# Reading a nanobody interface with a Donghicola response regulator domain

The starting design is a 115-residue nanobody (VHH) set against a response regulatory domain-containing protein from Donghicola.

Target sequence: MRVALIEDDDLHAEVVGRWMARESRVVFKRFHSATEFLDSLTSNDSDLPDVVFVDYHLGESTGAEFVTKIRGMTDARSDIGIVLFSGVDIVEFSEILEGLDVDGFLLKDDLSRERLTMVAGLAVQSSHRRQELSELKGR

Starting nanobody: QVQLQESGGGLVQAGGSLRLSCAVSGIPVSLLISYWYRQAPGKQRELVAIIFRSGETDYADSAKGRFTISRDNTKNTVYLQMDNLKPEDTAVYYCNASRRSVHYWGQGTQVTVSS

Residues are numbered sequentially along each chain, without an antibody numbering scheme. All structures here are predictions, and every change in binding is computed from them rather than measured.

The nanobody lies along a target helix bearing L11, V15, R18, W19 and R22. Its Y37, H103 and W105 gather around L11, while Y35, I50 and F52 cover V15. D58 in CDR2 forms salt bridges with the target's R18 and R22. At a second patch, the binder's R53 pairs with D109 and D110, and CDR3 hydrogen-bonds to K108 and D109.

Each variant adds one mutation to the reference, meaning the best design so far, and is compared with it. Mutations are always in the nanobody.

## 1. D58N

With D58N in CDR2, the nanobody is predicted to bind far worse. The aspartate bridges to the target's R18 and R22 and hydrogen-bonds to W19. Asparagine keeps the shape but loses the charge, and the variant has no reliable modelled placement. In this setting, the charge pairing probably helps hold CDR2 on the helix. The starting design remains the reference.

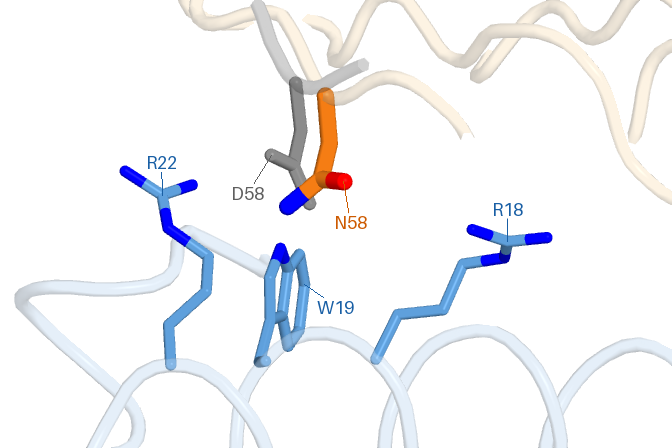
D58N beside target R18, W19 and R22, with the old side chain in gray, the new one in orange and target residues in blue. The close-ups each come from a single predicted structure, whose polar contacts are dashed; the text goes by what most predictions agree on, which may be fewer bonds.

## 2. I50W

I50W leaves predicted affinity about the same. The CDR2 isoleucine rests against the target's V15, and the larger tryptophan reaches R18 as well. Meanwhile, the backbone of binder Y59 loses its hydrogen bond to R18. The extra surface and the lost bond may cancel out, and the mutation is not kept.

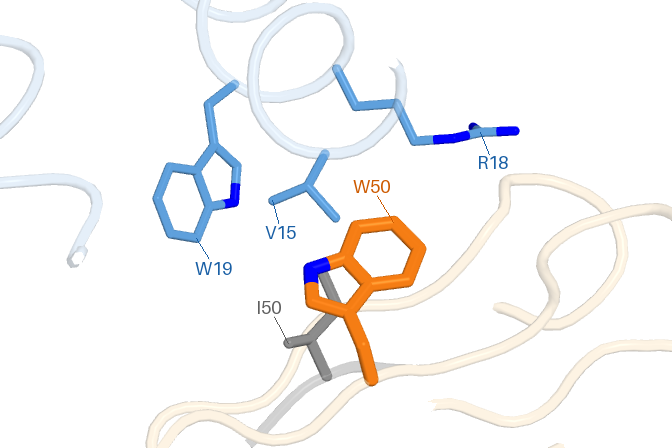
I50W with target V15, R18 and W19.

## 3. F52A

The F52A variant outperforms the reference in silico. This CDR2 phenylalanine lies against the target's V15, W19 and L111, whereas alanine touches only S112. Other binder residues make new contacts: I50 meets W19, E56 hydrogen-bonds to S112, and framework R45 forms a salt bridge with E14.

Removing the ring plausibly lets the loop settle differently against the target, so a side chain with good-looking hydrophobic contacts may still be in its neighbours' way. F52A becomes the reference.

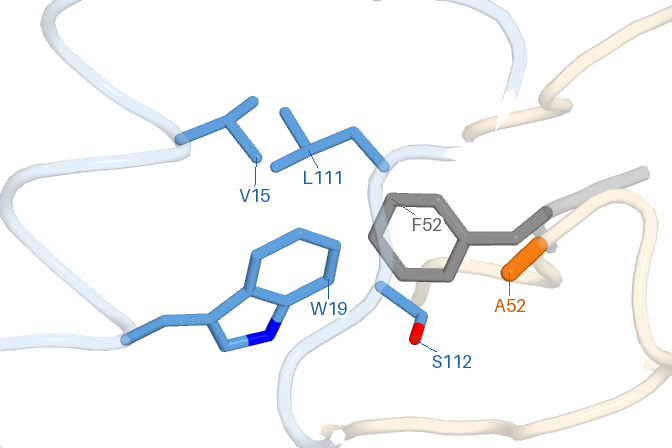
F52A with target V15, W19, L111 and S112.

## 4. H103K

Predicted affinity is much lower with H103K. The CDR3 histidine sits against the target's L11, and with lysine the complex cannot be modelled with confidence. A compact ring probably suits this leucine better than a flexible, charged chain, though there are no dependable new contacts to confirm that. H103 stays.

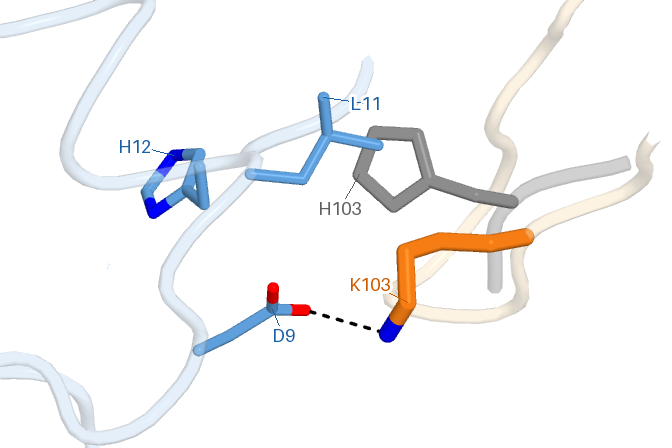
H103K with target D9, L11 and H12.

## 5. S101D

S101D, also in CDR3, is predicted to bind better. The serine's hydrogen bond to the target's K108 becomes a salt bridge. Binder H103 also gains contact with H12, while R45 loses its bridge to E14.

The new carboxylate is close to the target's D55, a like charge, but pairing with the lysine appears to outweigh that repulsion. The reference now carries F52A and S101D.

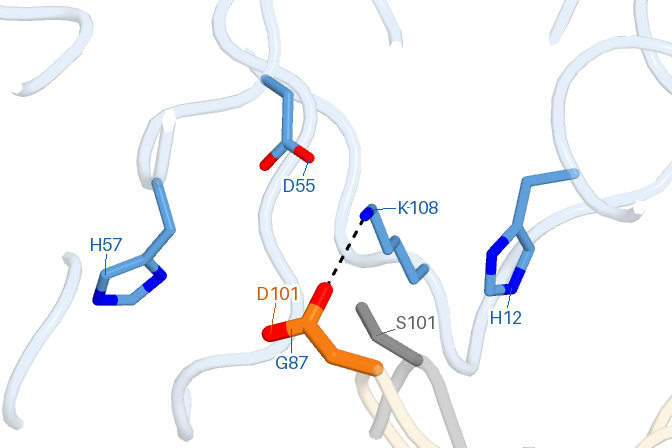
S101D with target H12, D55, H57, G87 and K108.

## 6. D58N

On this reference, D58N gives higher predicted affinity. Here the aspartate contacts the target's W19 and R22 but no longer bridges to R18. Asparagine gives up R22, lies against R18 and W19, and hydrogen-bonds to R18, including its backbone. Binder A52 and E56 gain contact with W19, and E56 forms a salt bridge with R113. In exchange, I33 leaves L111, I50 leaves V15, and H103 loses a hydrogen bond to D9.

This same mutation was very costly in variant 1. With F52A and S101D present, the charge at position 58 apparently matters less, and an amide may better suit the loop's new arrangement. D58N joins the reference.

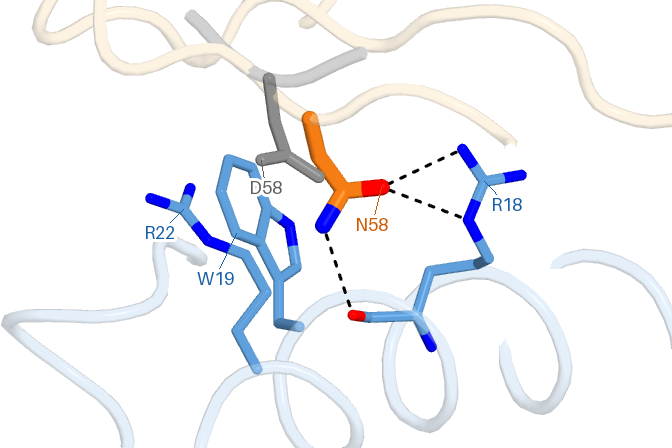
D58N with target R18, W19 and R22.

## 7. E56V

The E56V variant underperforms badly in silico. This CDR2 glutamate lies along the target's W19, hydrogen-bonds to the backbone of R113 and E114, and pairs with the charge of R113. Valine is short and nonpolar, so it cannot supply those polar interactions, and no trustworthy binding mode emerges. The glutamate, a likely anchor, is retained.

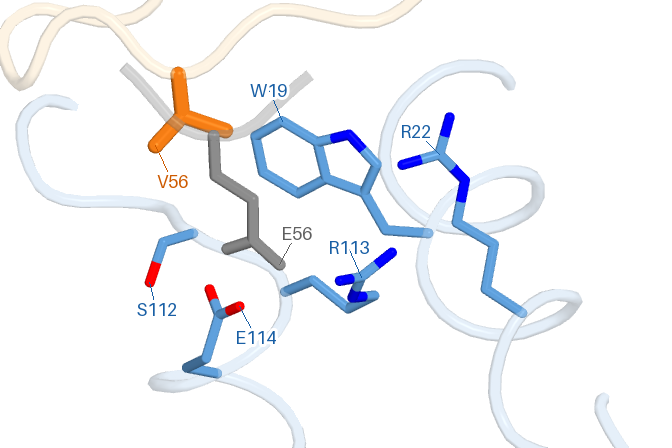
E56V with target W19, R22, S112, R113 and E114.

## 8. D101Y

D101Y lowers predicted affinity sharply. Tyrosine removes the like-charge pairing with the target's D55, touches H57, G87 and K108, and hydrogen-bonds to H57 and the G87 backbone. Binder I50 also reaches R18. However, the salt bridge to K108 disappears, as does the one from binder R99 to D109.

Charge pairing seems to be worth more here than added surface, which fits aspartate's advantage over serine too. D101 stays.

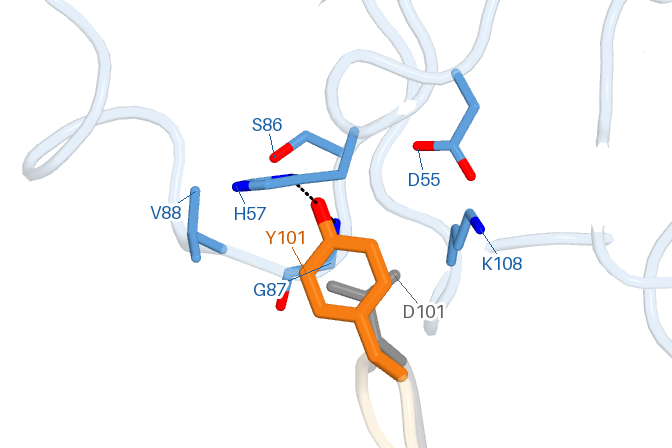
D101Y with target D55, H57, S86, G87, V88 and K108.

## 9. I33P

I33P in CDR1 makes little difference to predicted binding. Proline sits against the target's D109 just as isoleucine does. Elsewhere, binder I50 gains R18 and H103 gains H12, while A52 loses W19. A modest nonpolar side chain may be all this contact needs, and the reference is unchanged.

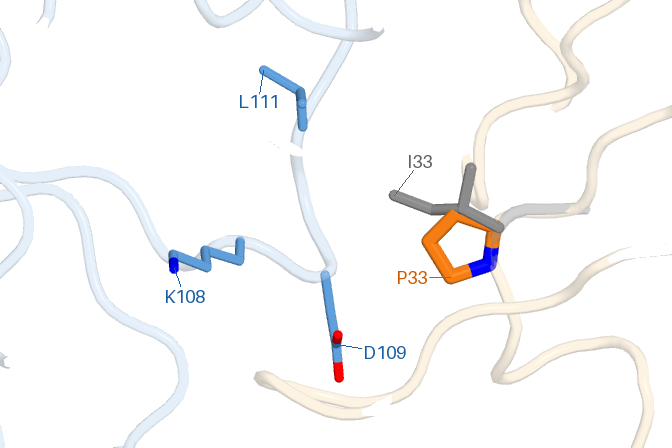
I33P with target K108, D109 and L111.

## 10. R99K

The CDR3 mutation R99K performs about level with the reference in silico. Lysine preserves the salt bridge to the target's D109 and also rests against that residue. Binder I33 picks up L111, and R100 adds contact with V88 and a hydrogen bond to the G87 backbone, with no clear benefit. Either positive side chain seems adequate, and R99 is kept.

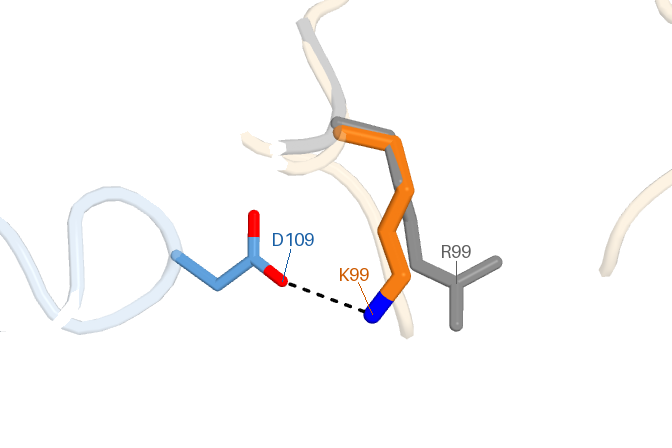
R99K with target D109.

## 11. R100K

Predicted affinity holds roughly steady with R100K, the next position in CDR3. Both residues touch the target's G87 and hydrogen-bond to D109 through their own backbone, an interaction that needs no particular side chain. Binder R53 loses its bridge to D110 at no evident cost. The mutation is not carried forward.

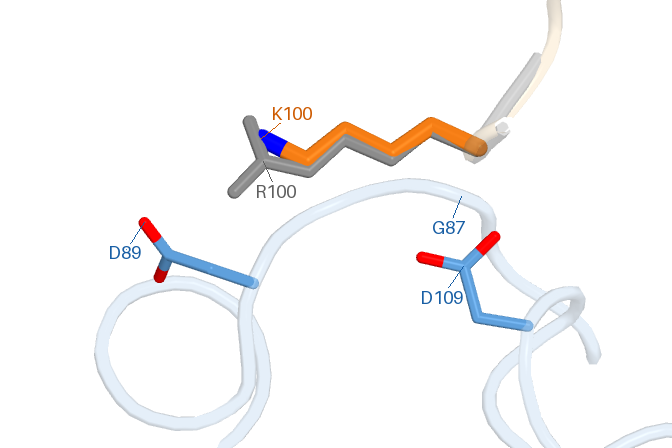
R100K with target G87, D89 and D109.

## 12. Y59Q

Y59Q in CDR2 is predicted to bind about as well as the reference. The hydrogen bond to the target's R18 comes from the binder's backbone, and glutamine keeps it, which likely explains why the ring is dispensable. Binder H103 gains contact and a hydrogen bond with H12, while A52 loses W19. Y59 remains.

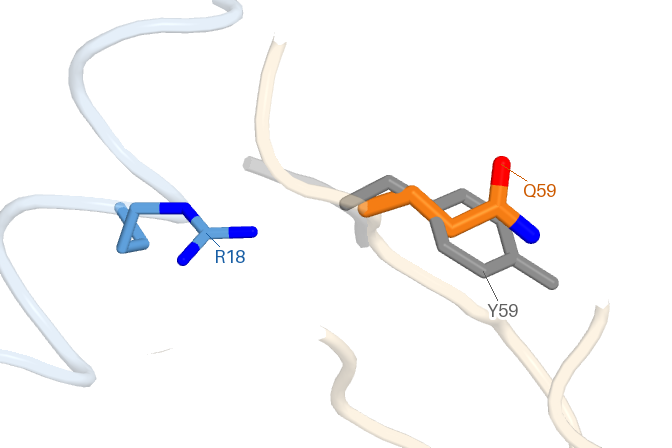
Y59Q with target R18.

## 13. I50Y

With I50Y, predicted affinity drops steeply. In the current reference, the isoleucine rests against the target's W19 rather than V15. The tyrosine variant yields no convincing model of the complex. Crowding near W19 is a possible cause, but the tolerance for tryptophan in the starting design means this cannot be a general rule about size. I50 is retained.

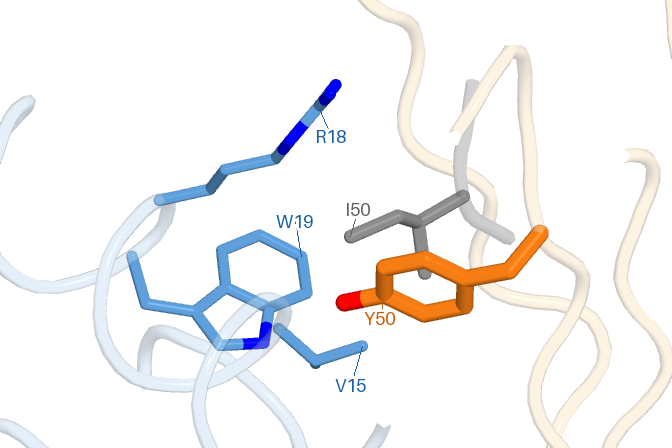
I50Y with target V15, R18 and W19.

## 14. N58M

N58M is predicted to bind much worse. Methionine still lies against the target's R18 and W19, but it cannot reproduce the amide's hydrogen bonds to R18. Framework L47 also loses its contact with E14 and its backbone hydrogen bond to R18, and binder E56 comes away from W19. Position 58 appears to need polar bonding as well as shape, so asparagine stays.

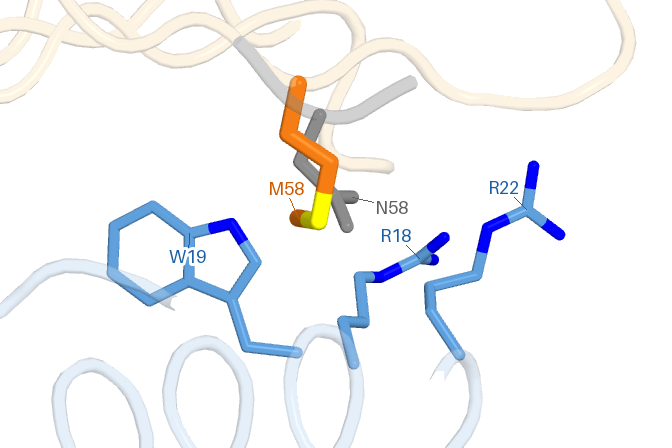
N58M with target R18, W19 and R22.

## 15. R100Q

R100Q is essentially neutral in silico. Glutamine keeps both the contact with the target's G87 and the backbone hydrogen bond to D109. Taken with the lysine variant, this suggests that position 100 needs no positive charge. The reference keeps its arginine.

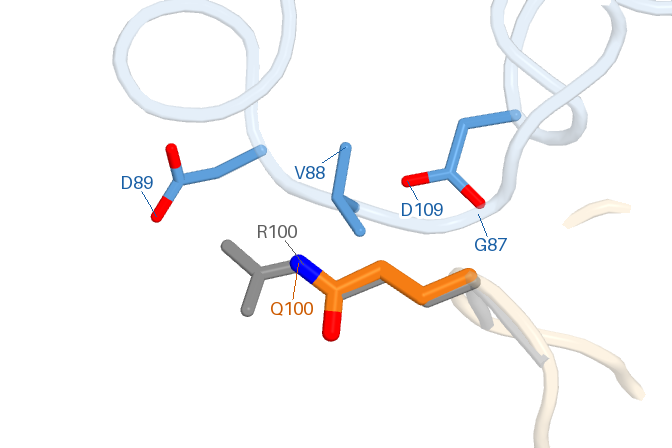
R100Q with target G87, V88, D89 and D109.

## 16. I50F

The I50F variant underperforms by a wide margin in silico. Phenylalanine spreads over the target's V15, R18 and W19, where isoleucine touches only W19. At the same time, binder E56 loses its hydrogen bond to the E114 backbone, and N58 loses its bond to the R18 backbone.

The ring may displace these neighbours. That would fit the tyrosine result, and also the tolerance for tryptophan before E56 and N58 had formed those bonds. I50 stays.

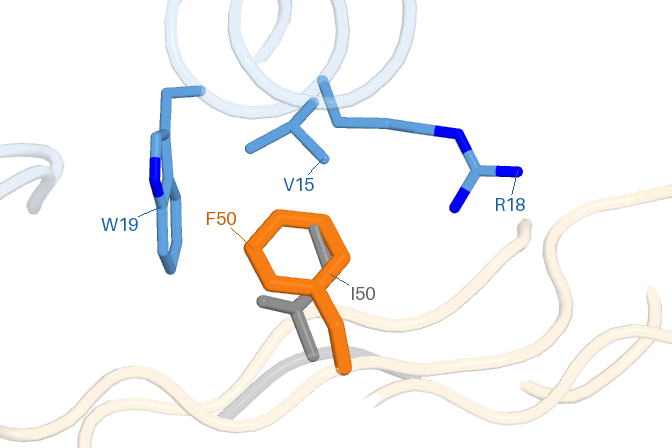
I50F with target V15, R18 and W19.

## The resulting design and what the target favors

The best design overall is variant 6, carrying F52A, D58N and S101D. It is predicted to bind far better than the start, and its modelled interface is confident.

Final nanobody: QVQLQESGGGLVQAGGSLRLSCAVSGIPVSLLISYWYRQAPGKQRELVAIIARSGETNYADSAKGRFTISRDNTKNTVYLQMDNLKPEDTAVYYCNASRRDVHYWGQGTQVTVSS

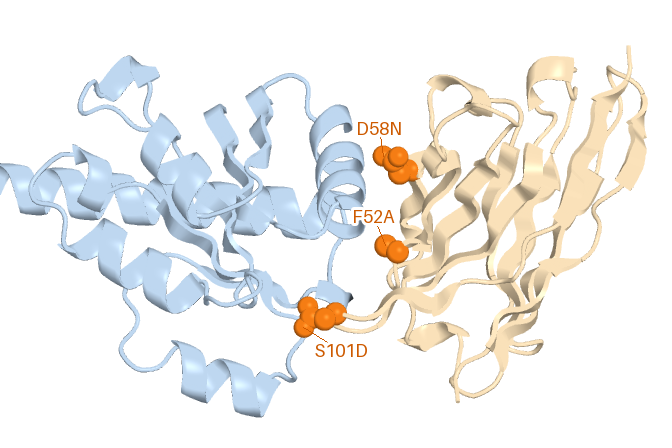
The whole final complex, with the target in pale blue, the nanobody in pale orange and side chains that differ from the start as orange spheres.

Around the target's R18, W19 and R113, the predictions favor a compact CDR2 with well-placed polar groups. That means a small alanine at binder position 52, isoleucine at 50, glutamate at 56 to reach R113, and asparagine at 58 to hydrogen-bond with R18. The preference for asparagine appears only with the other two mutations in place.

At the target's K108 and D109, they favor complementary charges: aspartate at binder position 101 and arginine or lysine at 99. Over L11 they favor histidine rather than lysine at 103, alongside Y37 and W105, which were not varied. Positions 33, 59 and 100 tolerate the substitutions tried, with 59 and 100 bonding through their backbones.

In this final arrangement, the predictions argue against phenylalanine or tyrosine at 50, and against trading the polar side chains at 56, 58 or 101 for nonpolar or aromatic ones, even when the replacement touches more of the target.